A binder for this site on the target, a PTS EIIB type-2 domain-containing protein from Chloroflexota, faced a mixed chemical problem. Glycines left stretches of backbone exposed, leucine, methionine and phenylalanine offered greasy surface, and charges of both signs lay close by. The structures described here, and every gain, loss or tie in binding, were calculated rather than measured.

The target sequence: MKIAAICGMGLGSGLLVKMGVERVLKRNGIDEREFSVEVGDISTAKSLWPDLFVTSTEFGPRLKESQDIPVIEVHNLFDEKEIEAALVPVFKELLAKKNK

The starting design, an 84-residue minibinder: PPELSSREIEAVAYVLSDGYADVQSGARSYESVRREQLRVLGKYRFSRETQRYFDALKRARSARELMRAIMAFQMHLERLLRAR

Here is the predicted structure of the unmutated complex.
């Protein structure tokens, strides 16, 4: 299952966001084979074709308005606690649906 | 020295990311994270440019300073990967 993390250009490290999402999923018992994380910006977001978006509250509304793939919004993409609370329940629900 | 390979960049980035998370959460003191990162990453032979980012970890004197140094180092590694 592919997660796209959408960052603003120049807001910080996409690697930190990617690795933070990976770390959150792994510590919540999700096998590494069940997910991939890709980082992009708002202009390329739809070309990634993910199963789920993770982004900031700044970009979330624009993504939700322009397409139907689920969007998880957080205030700080570098805050793993916030990402965990928002992402993990939705990811587990989507993963269960795909495995049925 | 020659620049890091893509595989080495990824390994360095994971060490930095783990340390960033631990400092941000308060799971470990910034001094403990800095010491471990310097020990683990000190095994690499960095290019002159990349060495500056490694040296910035040494100079950090607070959790905030270390997190900023890690962020800058990660952004440098991203630029190296994009140039390939």
């Amino acid at each position: 299952m592919k997660i796209a993390a959408i960052c603003g250009m120049g807001l910080g490290s996409g690697l930190l966001v990617k690795m933070g999402v990976e770390r959150v999923l792994k510590r919540n018992g999700i096998d590494e084979r069940e997910f991939s994380v890709e980082v992009g910006d708002i202009s390329t977001a739809k070309s990634l074709w993910p199963d789920l978006f993770v982004t900031s509250t700044e970009f979330g509304p624009r993504l939700k308005e322009s397409q139907d793939i689920p969007v998880i919004e957080v205030h700080n993409l570098f805050d793993e606690k916030e990402i965990e609370a928002a992402l993990v329940p939705v990811f587990k629900e989507l993963l269960a649906k795909k495995n049925k | 020295p020659p620049e890091l390979s893509s595989r080495e960049i990824e390994a360095v980035a994971y060490v930095l990311s783990d340390g960033y998370a631990d400092v941000q959460s308060g799971a470990r003191s910034y001094e403990s994270v800095r010491r471990e990162q310097l020990r683990v990453l000190g095994k690499y032979r960095f290019s002159r440019e990349t060495q500056r980012y490694f040296d910035a970890l040494k100079r950090a004197r607070s959790a905030r300073e270390l997190m900023r140094a890690i962020m800058a180092f990660q952004m440098h590694l991203e630029r190296l990967l994009r140039a390939r």

The binder presented two helices. Its first lay over the target's Leu16 and Met19, with polar contacts to Glu22, Arg23 and the backbone of Phe78. Its fourth covered the target's Gly12 to Leu16 stretch and also reached Phe78. Each variant was made from the baseline, the best design up to that point.

Introduced into the binder's first helix, Ser17→Leu gave a predicted affinity that was severely compromised. The small serine had rested against the target's Met19, and with leucine no reliable bound arrangement emerged. There may have been too little room for a branched side chain.

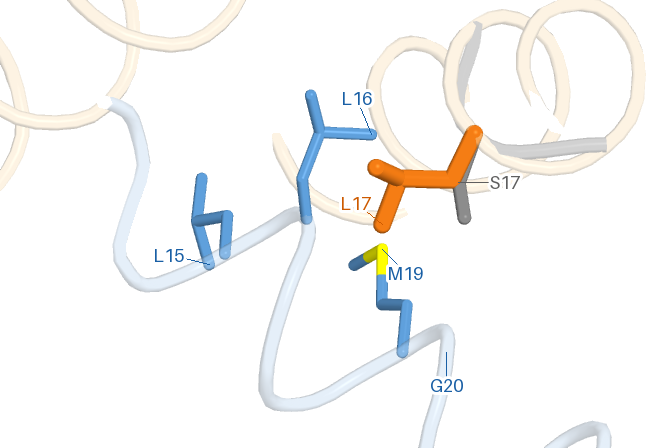
Ser17→Leu overlaid on the earlier pose near the target's Leu16 and Met19, with the old side chain gray, the new one orange and target residues blue. Only one of the repeated predictions is pictured each time, with dashes for its possible hydrogen bonds; a bond that most other predictions lack is treated as absent in the text.

The Tyr14→His variant's predicted grip on the target was far looser than before. Tyrosine, on the first helix, had touched the target's Met19 and hydrogen bonded to its Glu22. The variant could not be placed with confidence, perhaps because the shorter histidine could not serve both partners.

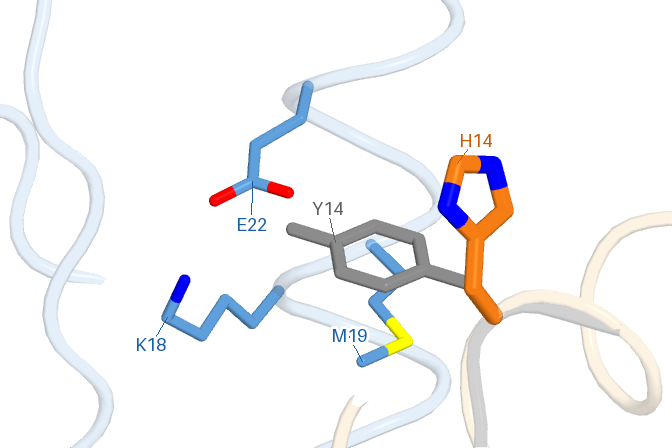
Tyr14→His overlaid on the earlier pose, with the target's Lys18, Met19 and Glu22.

With Ser17→Pro and Leu81→Phe in place, the target was predicted to be engaged far worse than by the baseline. Contacts with the target's Met19 and Leu15, respectively, gave way to an uncertain pose. Proline tends to disrupt helices, but its effect could not be separated from the phenylalanine's.

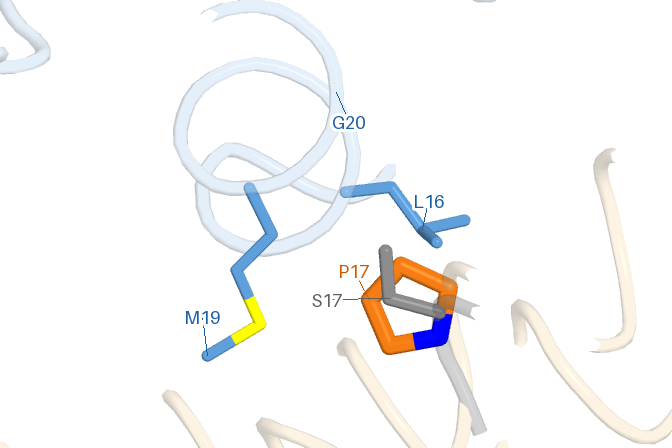
Ser17→Pro overlaid on the earlier pose, with the target's Leu16, Met19 and Gly20.

What Ala21→Phe produced was tighter predicted binding. Alanine, on the first helix, had only grazed the target's Arg23 and Glu80, whereas the ring lay against both, along with Leu16 and Gly20. Glycine leaves a hollow on a helix surface, which the ring plausibly filled. The binder's Gln24 also gained a hydrogen bond to the target's Glu80 backbone. This variant became the baseline.

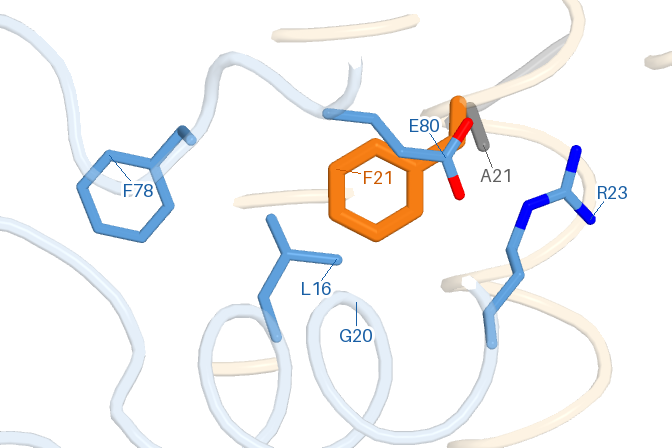
Ala21→Phe among the target's Leu16, Gly20, Arg23, Phe78 and Glu80.

Further along that helix, Gln24→Lys gave a much weaker computed affinity. Glutamine had hydrogen bonded to the target's backbone at Phe78 and Glu80, and lysine yielded no dependable pose. An amide can both donate and accept hydrogen bonds while lysine only donates, which may have outweighed any attraction to nearby acids.

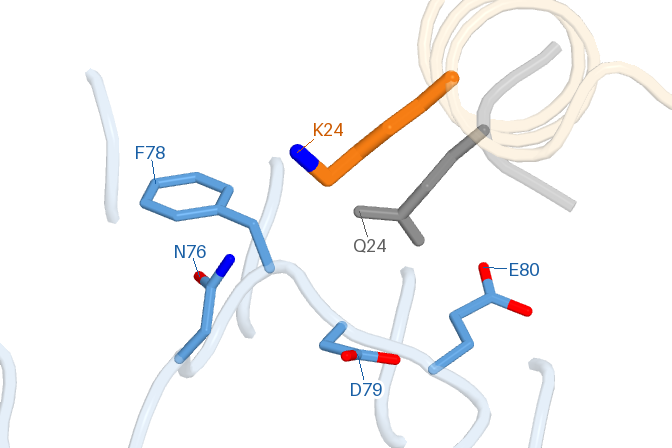
Gln24→Lys beside the target's Phe78, Asp79 and Glu80.

The grip of the variant carrying Ala13→Ser and Asp22→Asn was modelled as far looser. Alanine had sat against the target's Met19, which the more polar serine hardly reached. Asparagine, being neutral, lost aspartate's salt bridge to the target's Arg23. Either loss in the first helix could have been responsible.

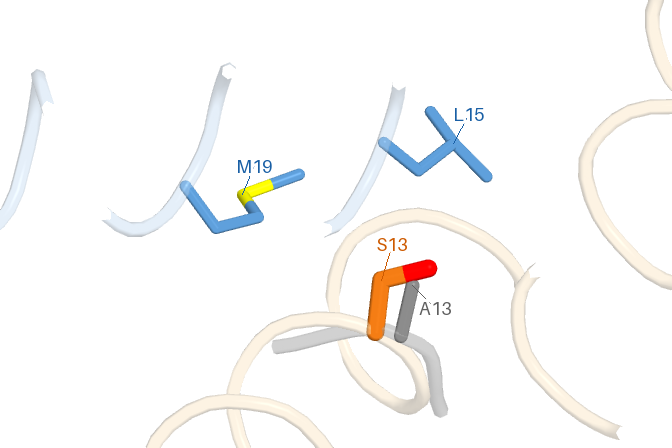
Ala13→Ser with the target's Leu15 and Met19.

With Tyr14→Arg in place, the target was expected to be engaged better than by the baseline. Arginine kept the contact with the target's Met19 and turned the hydrogen bond to Glu22 into a salt bridge, though it approached the like-charged Lys26. A long stem with a positive tip apparently suited a greasy patch next to an acid. Elsewhere, the binder's Ala13 and Tyr20 picked up the target's Leu15 and Phe78, respectively, while its Leu81 left Leu15 and its Gln24 lost the Phe78 backbone bond. The change was carried forward.

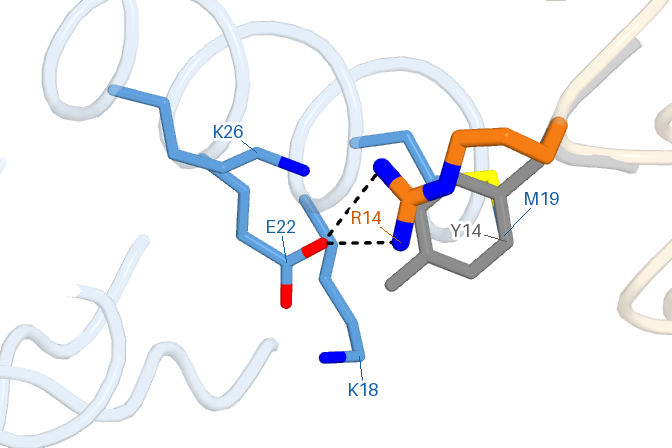
Tyr14→Arg with the target's Met19, Glu22 and Lys26.

Gln74→Ser, on the fourth helix, produced essentially unaltered predicted binding. Serine touched the target's Leu16 just as glutamine had, suggesting that the long amide contributed little. The binder's Phe21 slipped away from the target's Arg23, and the baseline stayed as it was.

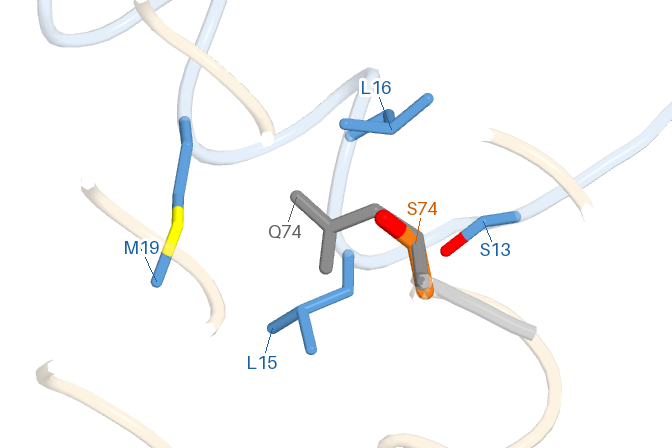
Gln74→Ser near the target's Leu15 and Leu16.

Introduced together, Phe21→Leu and Asp22→Glu gave a badly compromised predicted affinity. The ring had by now spanned the target's Leu16, Gly20, Arg23, Phe78 and Glu80, while aspartate paired with Arg23 and Arg27. No trustworthy pose remained. Both changes preserved chemical class, so shape and reach may have mattered.

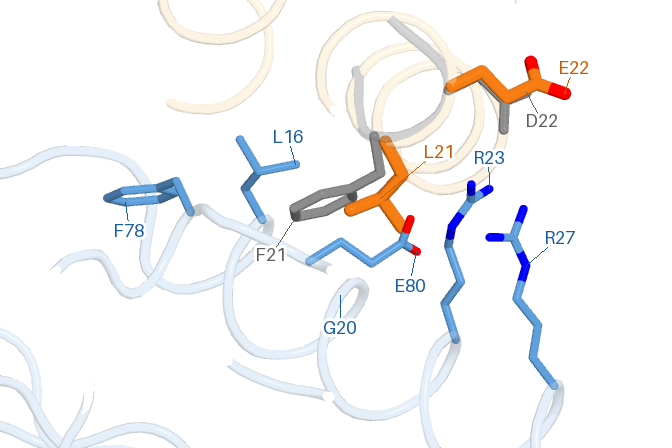
Phe21→Leu and Asp22→Glu overlaid on the earlier pose, with the target's Leu16, Gly20, Arg23 and Arg27.

The Met71→Trp variant's computed grip was looser than before. Methionine, on the fourth helix, had fitted against the target's Gly12, Ser13, Leu16 and Phe78, but tryptophan kept only the last two. A rigid double ring probably followed the target's loop less well than a flexible chain. The binder's Ala13 and Tyr20 also lost their recently gained contacts, although its Leu81 returned to the target's Leu15.

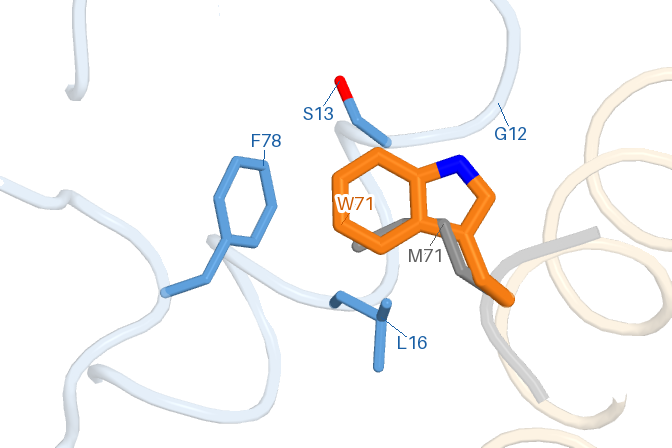
Met71→Trp with the target's Gly12, Ser13, Leu16 and Phe78.

With Gln24→Asn and Glu78→Lys in the binder, predicted engagement was worse than the baseline's. The shorter amide exchanged hydrogen bonds to the target's Asp79 and Glu80 backbone for one to the Phe78 backbone. On the fourth helix, lysine bonded to the target's backbone at Leu11 instead of Gly14. The binder's Phe21, Met71 and Met75 each shed a contact too, so replacement hydrogen bonds did not seem to preserve the fit.

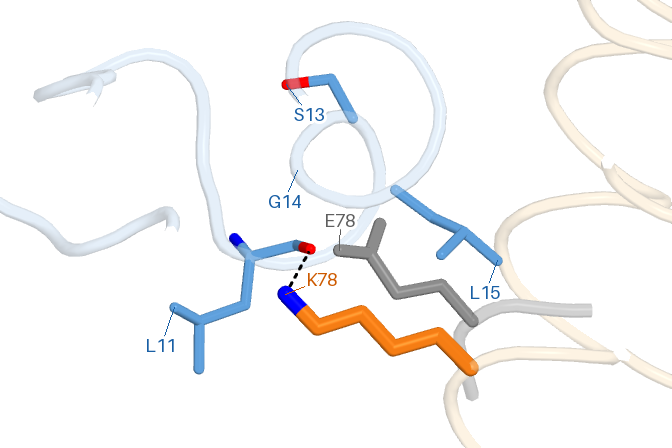
Glu78→Lys with the target's Leu11, Ser13, Gly14 and Leu15.

What Ser17→Asn and Met71→Phe produced was far weaker predicted binding. The old residues had met the target's Met19 and its Gly12, Ser13, Leu16 and Phe78, respectively, and the new pair had no credible placement. Both added bulk where other replacements had already fared poorly, so either might have caused trouble.

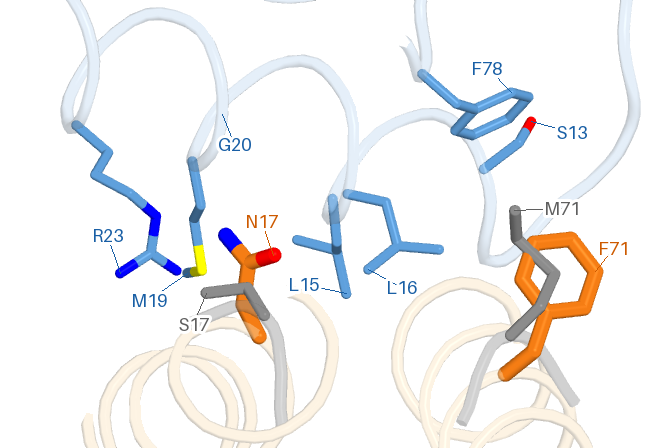
Met71→Phe and Ser17→Asn with the target's Ser13, Leu16, Met19 and Phe78.

Introduced alone, Phe21→Lys left the predicted affinity greatly reduced. The ring's broad contact around the target's Leu16 and Gly20 was replaced by no convincing pose. Lysine would presumably have put a charge against nonpolar surface and close to the target's Arg23.

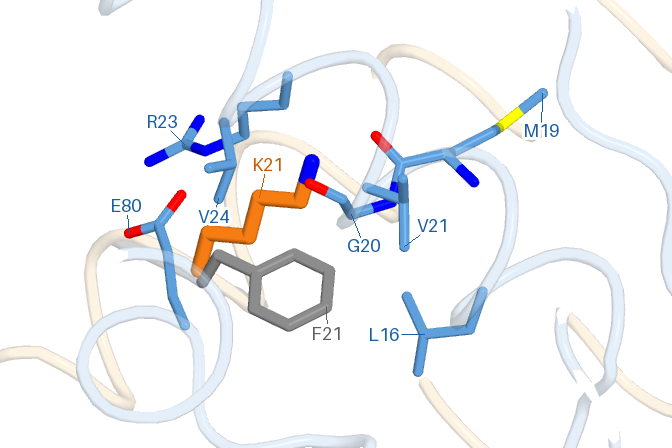
Phe21→Lys overlaid on the earlier pose, with the target's Leu16, Gly20, Arg23 and Glu80.

The variant with Asp22→Tyr and Glu78→Asp had a far looser modelled grip, and its position on the target was uncertain. Tyrosine could not reproduce the salt bridges to the target's Arg23 and Arg27, and aspartate may have been too short to reach the Gly14 backbone. Their separate costs remained unknown.

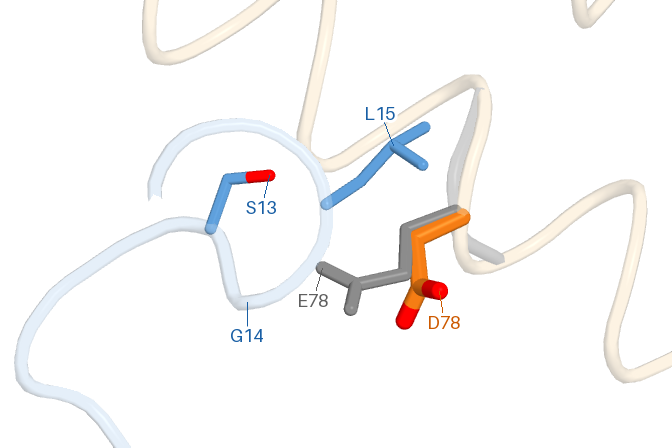
Glu78→Asp overlaid on the earlier pose, with the target's Ser13, Gly14 and Leu15.

With Glu10→Lys and Phe21→Leu in place, predicted engagement fell far below the baseline's, and the binder shifted. Glutamate had only brushed the target's Met19, and lysine brushed Met9 instead. Leucine met the target's Leu15, Leu16 and Met19, abandoning the ring's site around Gly20. The binder's Ala13, Tyr20 and Gln24 lost contacts as well. Which change drove the movement was unclear.

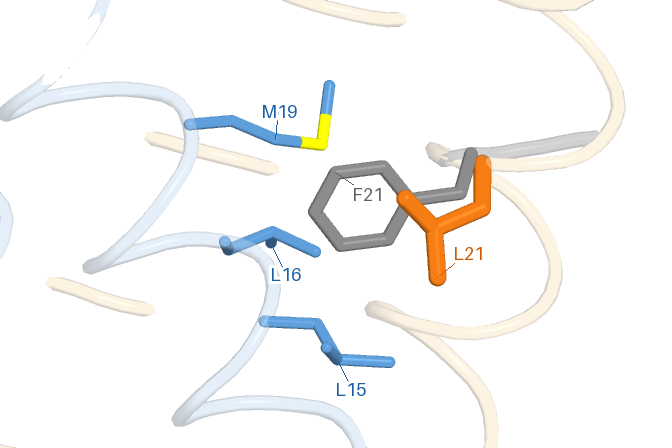
Phe21→Leu with the old binder overlaid on the new pose, beside the target's Leu15, Leu16 and Met19.

Phe21→Ala with Gln24→Phe produced weaker predicted binding. Alanine again only skimmed the target's Arg23 and Glu80, while the new ring leaned on Asp79 without glutamine's hydrogen bonds. The binder's Glu78 gained contact with the target's Ser13 and Gly14, but a ring one helical turn away apparently could not stand in for the old one.

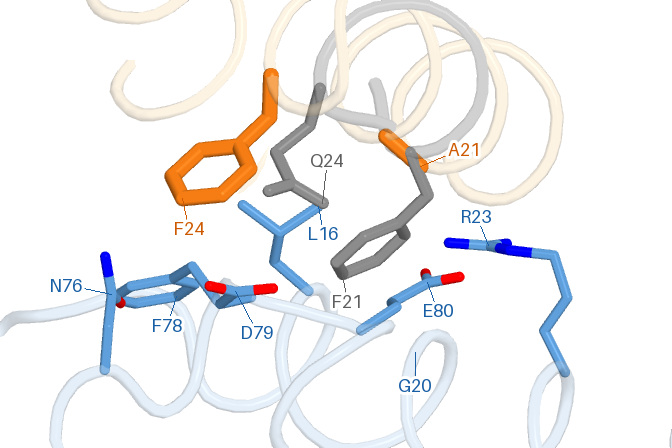
Phe21→Ala and Gln24→Phe with the target's Gly20, Arg23, Asp79 and Glu80.

Introduced into the binder, Gln24→Glu gave a compromised computed affinity. Glutamine's hydrogen bonds to the target's Asp79 and Glu80 backbone disappeared, leaving a negative charge near Asp79. Because the two side chains are almost the same shape, repulsion and the loss of a donor were the likely causes. The binder's Tyr20 also left the target's Phe78.

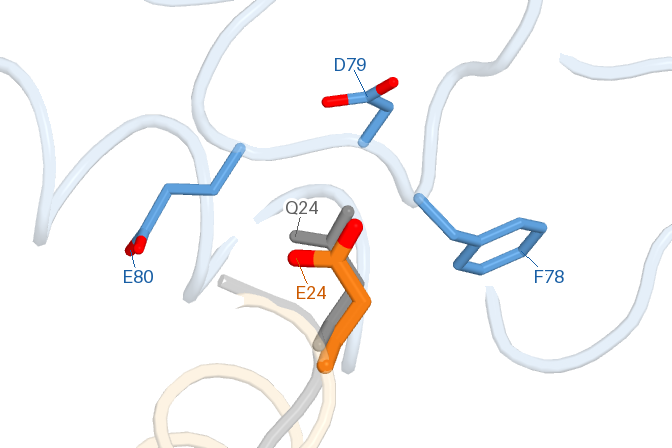
Gln24→Glu beside the target's Phe78, Asp79 and Glu80.

The variant combining Ser29→Asp and Gln74→Val had a tighter predicted grip. Binder position 29, in a loop, made no lasting contact with the target in either form. Valine touched the target's Leu15 as well as Leu16, and the binder's Glu78 settled against the target's Gly14. A compact hydrophobe between two leucines was a plausible explanation, though neither change was tested alone. Both entered the baseline.

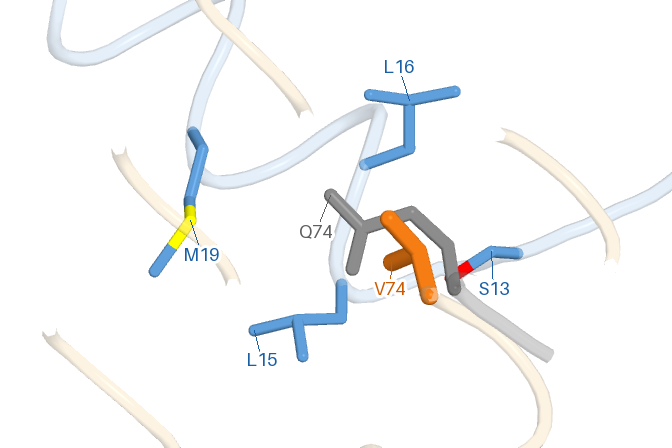
Gln74→Val with the target's Leu15 and Leu16.

With Phe21→Leu alone in place, the target was predicted to be engaged worse than by this baseline. Leucine retained the target's Leu16, Arg23 and Glu80 but missed Gly20 and Phe78. The binder's Asp18 and Gln24 gained some packing, but Gln24 lost its hold on the target's Asp79 and Glu80, and Val74 left the target's Leu16. Hydrophobicity without the ring's breadth seemed insufficient.

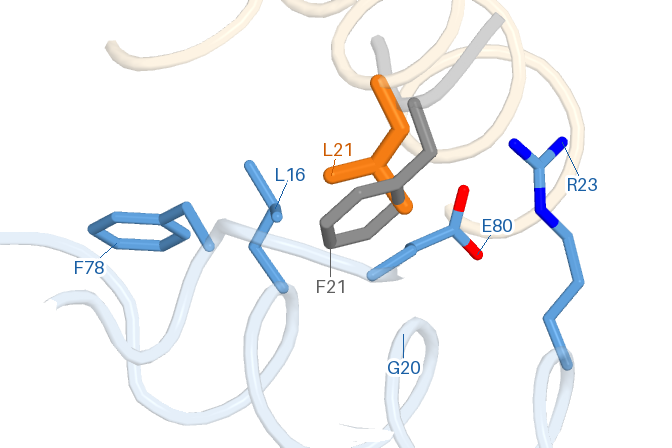
Phe21→Leu among the target's Leu16, Gly20, Arg23, Phe78 and Glu80.

The best design overall therefore carried Tyr14→Arg, Ala21→Phe, Ser29→Asp and Gln74→Val. It was predicted to bind far better than the starting design, with a confidently modelled interface.

Its sequence: PPELSSREIEAVARVLSDGYFDVQSGARDYESVRREQLRVLGKYRFSRETQRYFDALKRARSARELMRAIMAFVMHLERLLRAR

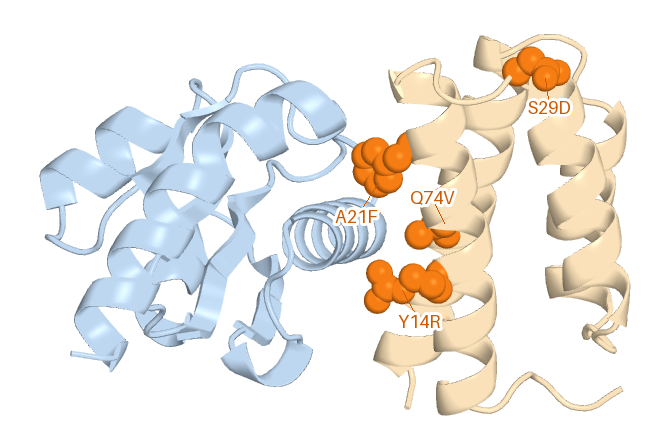
The whole final complex, with the target pale blue, the binder pale orange and side chains that differ from the start as orange spheres.

For this target, the predictions favored a nonpolar center with well-matched polar edges. On the binder's first helix, that meant phenylalanine at 21 over the target's Leu16 and Gly20, small residues at 13 and 17 against Met19, and arginine at 14 reaching Glu22. Glutamine at 24 suited the target's Asp79 and Glu80, and aspartates at 18 and 22 paired with its Arg23. On the fourth helix, the favored design laid methionines at 71 and 75 along the target's Gly12 and Ser13, valine at 74 against its two leucines, and glutamate at 78 beside its Gly14 and Leu15 backbone. The preferences at binder positions 13, 22, 74 and 78 rested on paired changes, and 18 and 75 were never varied. The predictions argued against bulk at binder position 17, tryptophan at 71, histidine at 14, either charge at 24, and a smaller or charged side chain in place of the ring at 21.